The target is the sulfur carrier protein CysO: MPVKIYLPTPLRQYADGHDIVEVEARTVGEALQNLASKFTGLRKQIFTETGGVRSFVNIFVNDEDIRHLQGQETVLKEGDTIYIIPSIAGGSYD

The starting design is a 90-residue minibinder: VPDHRELMNAEERRRAELLERVLDGLRALARSPKVRSPENRAGLRFVLEFAESEHEELLAAPPGFENPARDRAYRKVFREIIRRARRILR

In silico complex, binder last:
């Protein structure tokens, strides 16, 4: 099912200037992978070399931080929007 | 016709609250023993670029904003994020 991914300003250069990208996905993790496949320059911006999401990149589904849900395994519903938001974690994200 | 007093809608308020959490994180990071780590410095640069870009777009917006309270709140938060991130990166 199609879901919308909102990109913050510094990431838009890697997505042809788009602020919103639609991808087919059933989970947050699938959505992020499909986004990075569509715009390969986003991969290093979102993911570490080991494949985890970078600590300064927060992922929200609507108003909920996925860290309070099921992380990348969080299931998406029709009409959900994913937000990629800059974040600084104060000491709890080694 | 939407009531223009509602232009600072729930979504805009939520975004402002998310940005305040970024600011709180910068305060905590400034005191962290890991402030110099490569990952934290990369995150600081990402946040700084984001805040500088958003602040510049806000200042360049055409006259006649529909929501001046939103614009004042965003300018204040972005300025503080920029100031703190630059201080840490120095």
């Amino acid at each position: 099912m199609p879901v919308k991914i909102y990109l913050p300003t510094p990431l838009r250069q890697y997505a042809d200037g788009h602020d919103i990208v639609e991808v087919e996905a059933r989970t947050v993790g699938e959505a992020l992978q499909n986004l990075a496949s569509k715009f390969t320059g986003l991969r290093k911006q979102i993911f570490t070399e080991t494949g985890g999401v970078r600590s300064f990149v927060n992922i929200f589904v609507n108003d909920e931080d996925i860290r309070h849900l099921q992380g990348q395994e969080t299931v998406l519903k029709e009409g959900d929007t994913i937000y990629i938001i800059p974040s600084i974690a104060g000491g709890s994200y080694d | 016709v939407p009531d223009h007093r509602e232009l600072m809608n729930a979504e805009e308020r939520r975004r402002a609250e998310l940005l305040e959490r970024v600011l709180d994180g910068l305060r905590a990071l400034a005191r962290s023993p890991k402030v110099r780590s490569p990952e934290n410095r990369a995150g600081l640069r990402f946040v700084l670029e984001f805040a500088e870009s958003e602040h510049e777009e806000l200042l360049a917006a055409p006259p006649g904003f529909e929501n001046p309270a939103r614009d004042r709140a965003y300018r204040k938060v972005f300025r503080e994020i920029i100031r703190r991130a630059r201080r840490i990166l120095r």

The site has a nonpolar centre and polar edges. On the binder's second helix, Phe46 and Phe50 cover a target patch formed by Pro8, Pro10, Leu11, Phe56 and Pro86, while binder Leu26, Leu29 and Val47 gather around target Ile88. At the edges, binder Glu39 forms a salt bridge with target Arg54, and binder Arg14 forms another with target Asp63.

All structures and binding effects here are computed, not measured in a laboratory. Each variant is made from, and compared with, the best design so far, called the reference.

For this binder, K34R/F46M is predicted to be roughly binding-neutral. Binder Lys34 only grazes target Asp94, and arginine keeps its charge. Methionine could plausibly cover the same nonpolar patch as Phe46, but the variant cannot be placed reliably on the target. The starting design remains the reference.

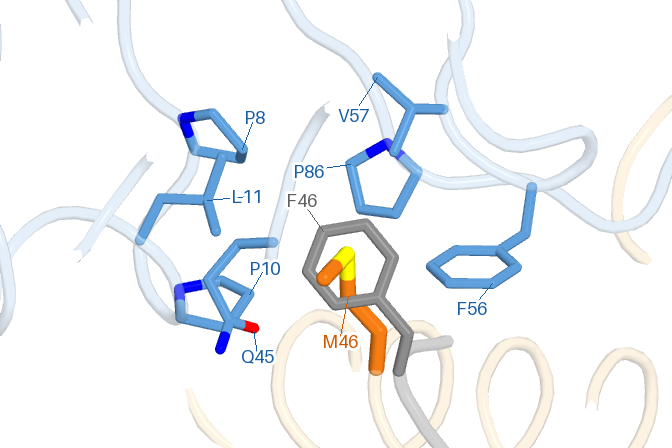
F46M near target Pro10, Leu11, Phe56 and Pro86, with the old side chain gray, the new one orange and target residues blue. In every panel, a dashed line is a polar contact in that particular model; the text follows the consensus of the predictions, so the two can differ.

Basically, G25L/A28E pushes predicted binding downward. Both positions lie on the binder's first helix, near target Gly90. Larger side chains may crowd that target loop, although the new arrangement is too uncertain to show it.

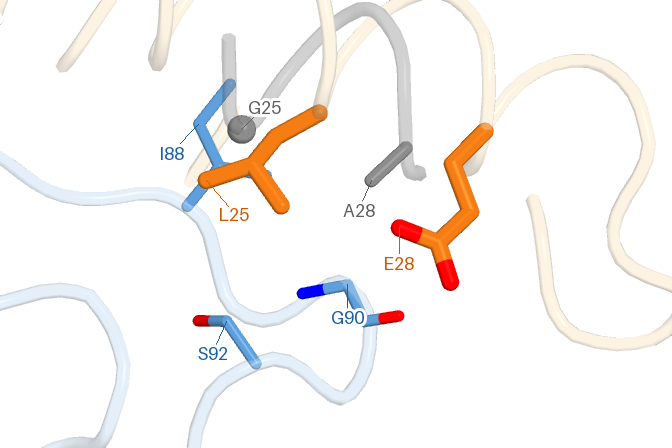
G25L/A28E beside target Ile88, Gly90 and Ser92.

Under L26M/V47S/E57N, modelled binding to the target is worse. Binder Leu26 and Val47 both rest against target Ile88, whereas Glu57 hardly reaches target Thr9. No dependable complex emerges, but a polar serine facing an isoleucine is a reasonable suspect.

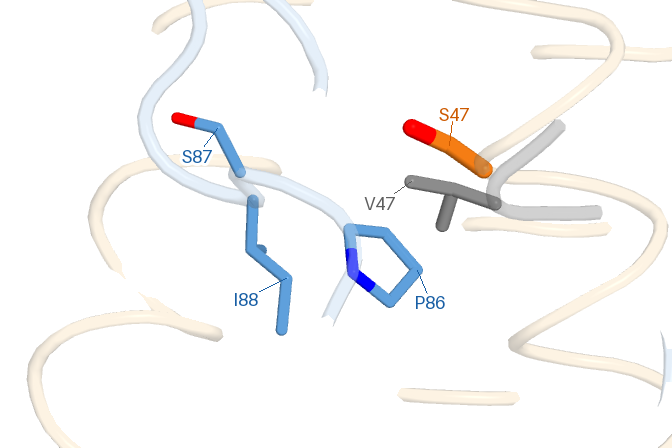
V47S beside target Pro86, Ser87 and Ile88.

For this binder, E11N/L29R/G43E is expected to hinder binding. In the reference, binder Glu11 hydrogen-bonds to target Tyr83, and Leu29 and Gly43 lie by target Ile88. The new contacts are unresolved, though placing charges around that nonpolar side chain could be costly, since charged groups resist leaving water.

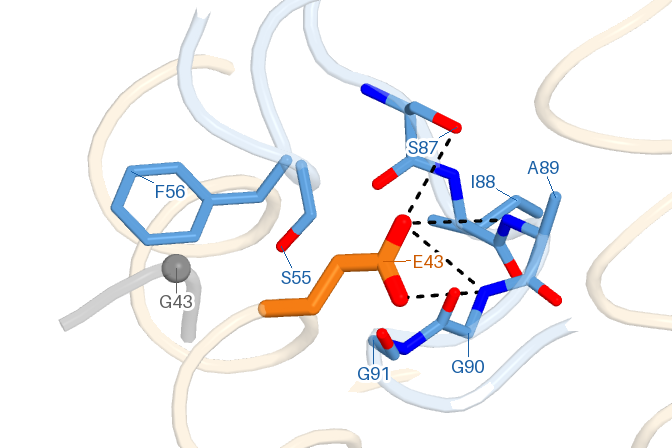
G43E with target Phe56, Ile88 and their neighbours.

Basically, L29M/G43R/F50I lowers computed binding. The ring of binder Phe50 lies across target Pro8, Pro10 and Pro86, and aromatic faces generally pair well with prolines. Isoleucine may cover them less well, or Arg43 may be too bulky. Without a trustworthy structure, both remain guesses.

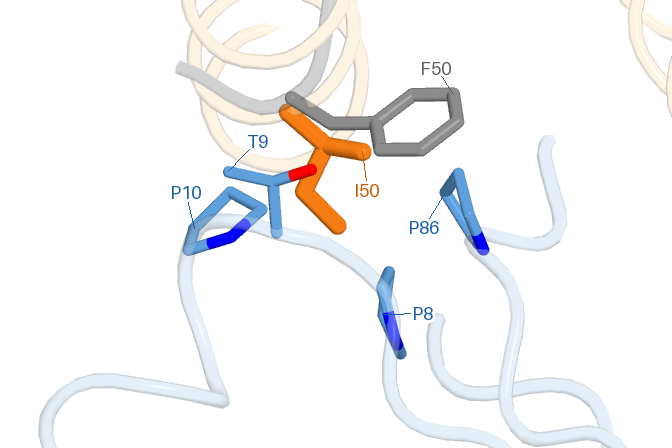
F50I facing target Pro8, Thr9, Pro10 and Pro86.

Under F46M/E57K, predicted binding is essentially unaffected. Binder Glu57 only brushes target Thr9, so it probably has little to lose. The variant's placement is uncertain, but methionine again appears tolerable at position 46. Neither edit is kept.

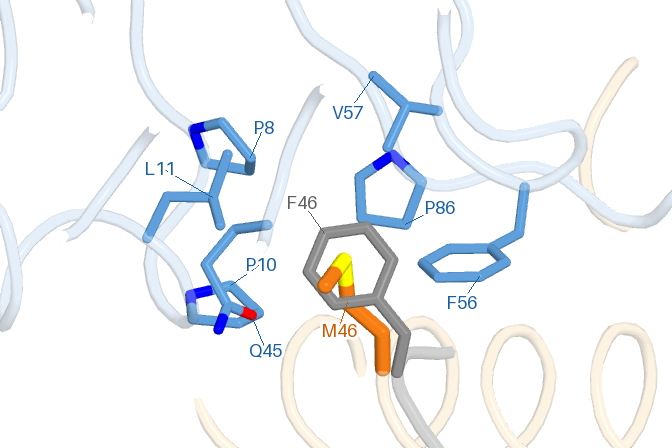
F46M among target Pro10, Leu11, Phe56 and Pro86.

For this binder, R14E/F46M/V47A hinders modelled binding. Glutamate at binder position 14 would face target Asp63 with a like charge, and alanine offers target Ile88 less surface than valine. These seem likelier causes than the previously tolerated F46M, though there is no reliable geometry to check.

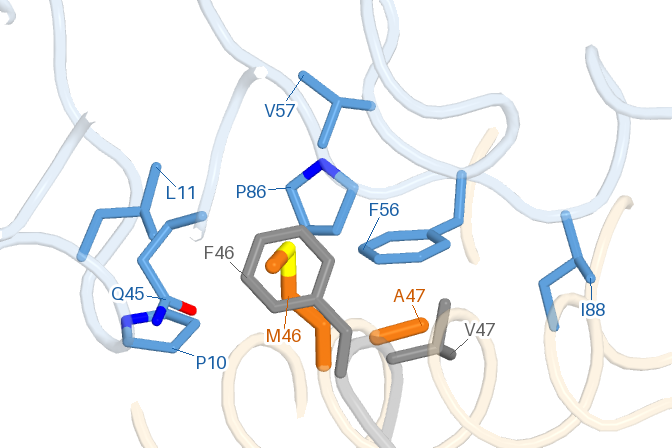
F46M/V47A with target Pro10, Phe56, Pro86 and Ile88.

Basically, E54Q/I81D pushes predicted binding sharply upward. Ile81, on the binder's third helix, has no steady target contact, but Asp81 fits against target Ser87 and Ile88, hydrogen-bonding to the serine and to the isoleucine's backbone. A short carboxylate suits such exposed hydrogen-bond donors. Binder Gln54 gives up the glutamate's hydrogen bond to target Thr9.

The binder also shifts: its Val47 gains target Pro86 and Ser87, its Phe50 gains target Ile85, and its Leu18 leaves target Phe60. Asp81 is the more visible explanation, but neither edit is tested alone. Both carry forward in the new reference.

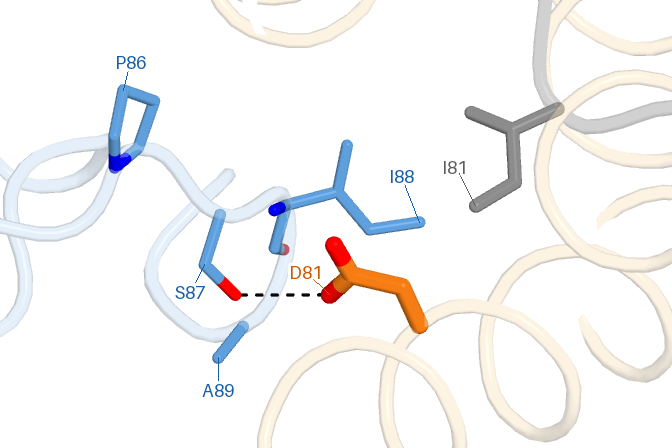
I81D beside target Ser87 and Ile88, with the old binder laid onto the variant's pose.

Under R15Y/F46M/A73V, computed binding is better. Binder Ala73 touches only target Phe60, while the larger Val73 also reaches Asp63, Tyr83 and Ile85, apparently filling spare room. Binder Met46 keeps target Pro10, Leu11 and Pro86 and recovers Phe56, which the shifted phenylalanine misses. Binder Tyr15 makes no steady contact. The gain comes despite a lost salt bridge between binder Arg72 and target Asp63, and all three edits join the reference.

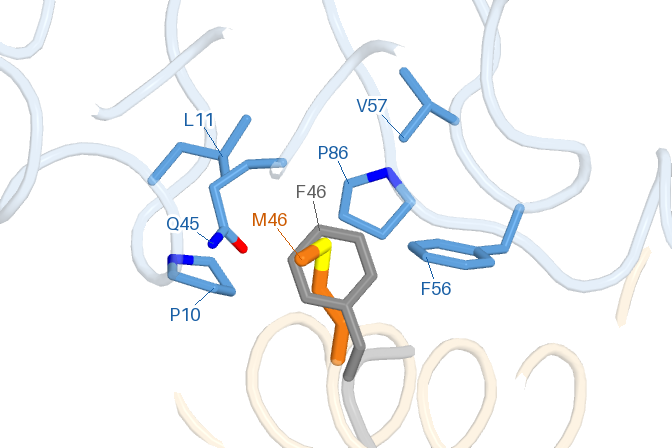
F46M against target Pro10, Leu11, Phe56 and Pro86.

For this binder, E39D/V73L/R84M is about neutral in the predictions. Binder Asp39 keeps the salt bridge to target Arg54 but leaves Phe56, and Leu73 has the same partners as valine. Binder Met84 lies against target Ile88 and Ala89 as arginine does, suggesting that this contact needs length more than charge. The reference stays.

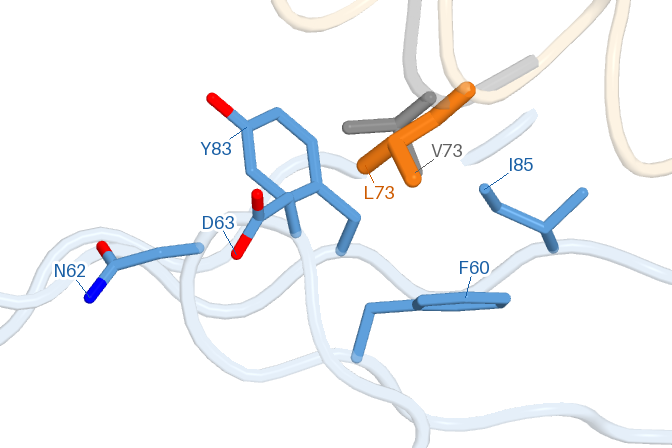
V73L with target Phe60, Asp63, Tyr83 and Ile85.

Basically, K34N/N40A/R70W drives expected binding far downward. Binder Asn40 hydrogen-bonds to the backbone of target Ser92, which an alanine side chain cannot do. Binder Arg70 lies along target Tyr6 and Tyr83, where a rigid tryptophan may not fit. The variant has no convincing placement, so the blame cannot be divided.

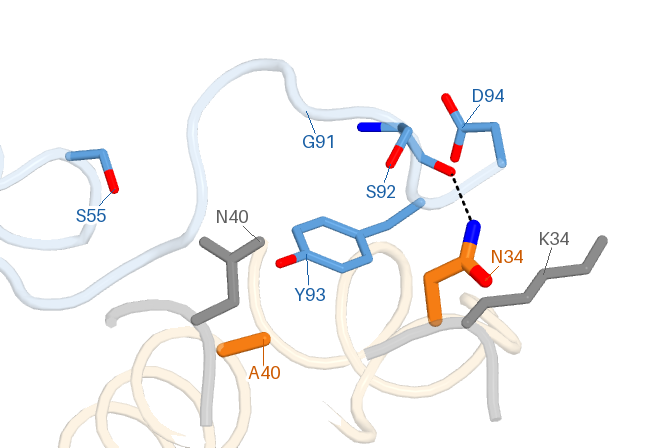
K34N/N40A near target Ser92, Tyr93 and Asp94.

Under L26R/Y74D/A85L, predicted binding is much worse. Binder Leu26 and Tyr74 cover target Ile88 and Ile85, respectively. Charged replacements are probably poor partners for these isoleucines and might disturb the binder's own core, but the resulting structure is uncertain.

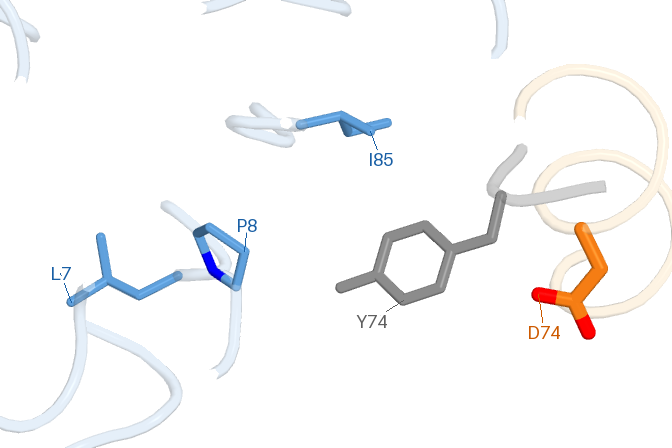
Y74D near target Leu7, Pro8 and Ile85, with the variant laid onto the reference's pose.

For this binder, E49D/Y74G/R84S hinders computed binding. Binder Asp49 still meets target Pro10, but Gly74 loses target Ile85, and Ser84 keeps target Ile88 while losing Ala89. The hydrogen bond from binder Asn67 to target Tyr6 also goes. Thinner packing is a likely cause, and glycine may loosen the helix too.

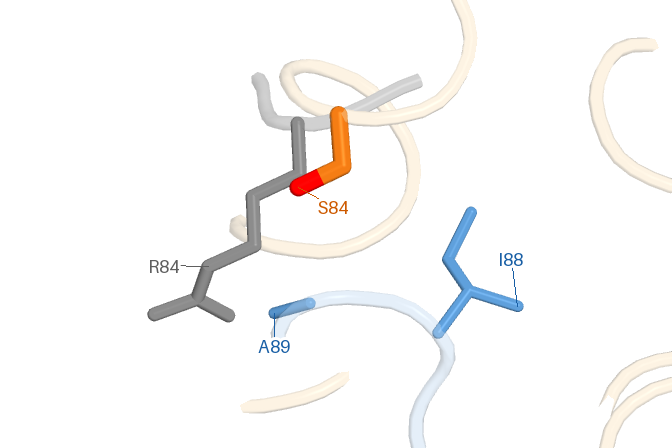
R84S beside target Ile88 and Ala89.

Basically, V1P/R45E moves predicted binding almost nowhere. Neither binder position has a steady target contact before or after, which may explain why even a charge reversal matters little. The reference is unchanged.

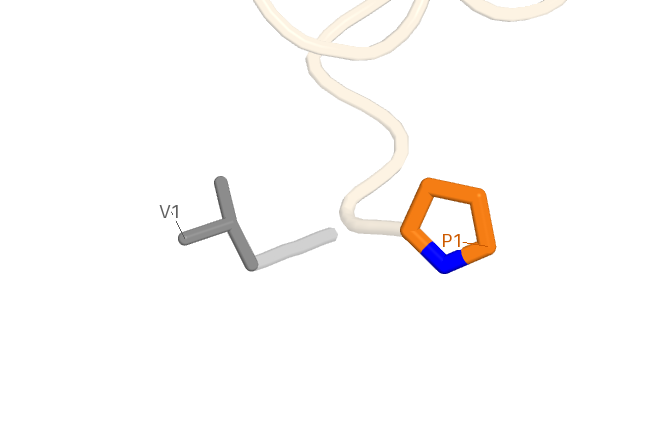
V1P, with the old binder laid onto the variant's pose and no target residue close enough to draw.

Under V47L/S53D/D81Q, modelled binding is far worse. Binder Val47 and Asp81 both sit against target Ser87 and Ile88, while binder Ser53 hydrogen-bonds to target Thr9. Every replacement is larger and may spoil a close fit, although the new contacts cannot be read with confidence.

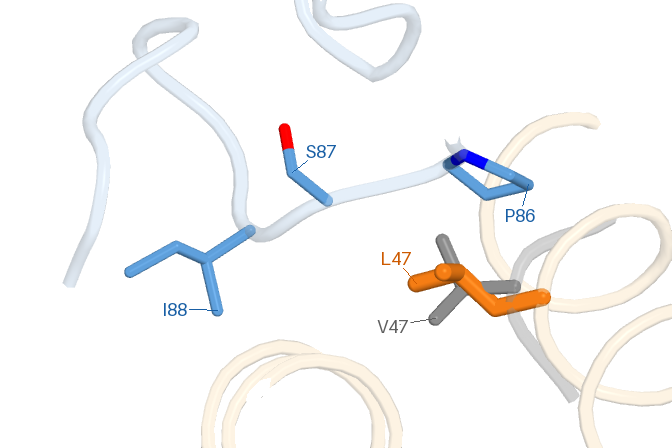
V47L facing target Pro86, Ser87 and Ile88.

For this binder, A10R/D81H/I82K is predicted to hinder binding. Binder His81 still touches target Ser87 and Ile88, but its hydrogen bond goes to the backbone of Pro86 instead of Ile88, which binder Arg84 now takes up. Binder positions 10 and 82 stay clear of the target. The contacts do not clearly explain the loss: histidine may fit less well, or Lys82 may unsettle the fold.

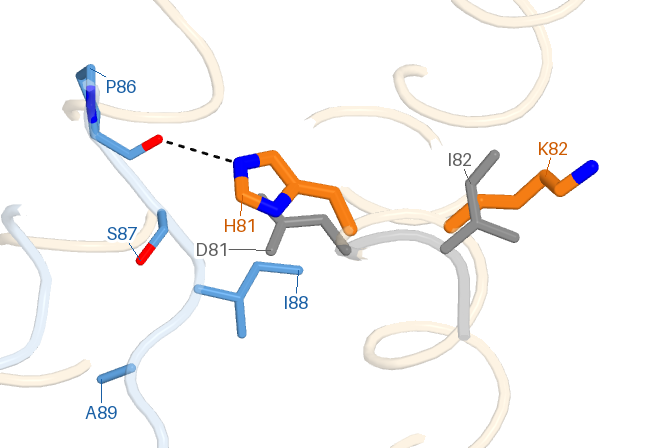
D81H/I82K with target Pro86, Ser87, Ile88 and Ala89.

Basically, E12M/N40D leaves expected binding about where it is. Binder Asp40 stays against target Tyr93 and trades the hydrogen bond with Ser92 for a backbone one with Tyr93, apparently an even exchange. Binder position 12 has no steady contact either way, and neither edit is kept.

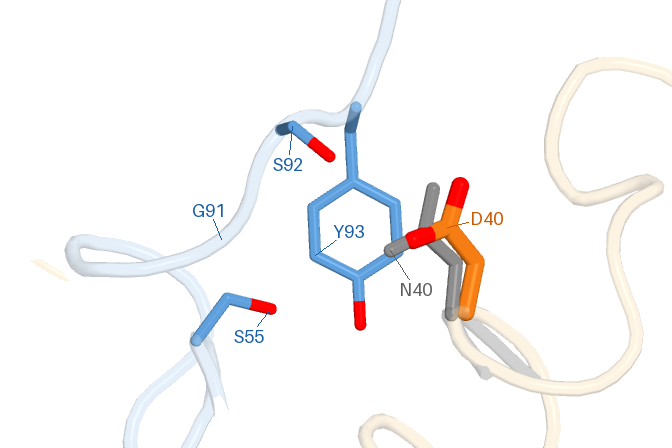
N40D near target Gly91, Ser92 and Tyr93.

The best design overall carries R15Y/F46M/E54Q/A73V/I81D, has a confidently modelled interface, and is predicted to bind far better than the start: VPDHRELMNAEERRYAELLERVLDGLRALARSPKVRSPENRAGLRMVLEFAESQHEELLAAPPGFENPARDRVYRKVFREDIRRARRILR

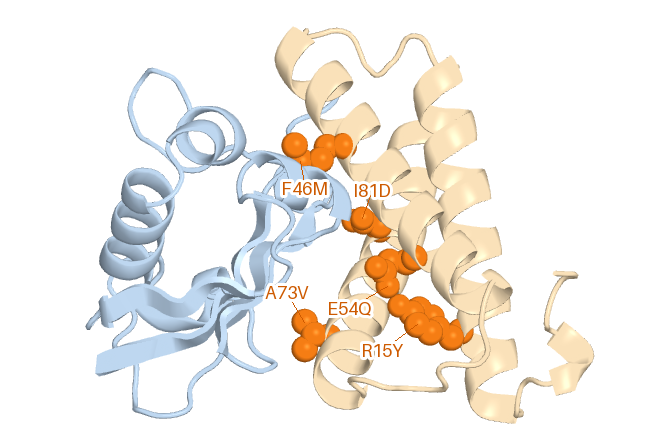
The whole final complex, with the target pale blue, the binder pale orange and side chains that differ from the start as orange spheres.

Against CysO, the predictions favor a binder whose second and third helices hold the target stretch from Ile85 to Ala89. That stretch calls for two kinds of partner: nonpolar surface from binder Leu26, Val47, Tyr74, Val77 and the long stem of Arg84, and a short hydrogen-bond acceptor, Asp81, for its backbone. Over the target's prolines, the favored design has an aromatic ring at binder position 50 and methionine at 46, where phenylalanine also seems to serve. Valine or leucine at binder position 73 covers the target strand residues Phe60 and Tyr83.

At the edges, the predictions support an acidic residue at binder position 39 for target Arg54, asparagine or aspartate at 40 for target Tyr93, and a small serine at 53 for target Thr9. They disfavor variants that put charges at binder positions 26, 29, 43 or 74, trim away Tyr74 and Arg84, or replace Val47 or Asp81. Because the edits always come in groups, each of these single-position preferences is an inference.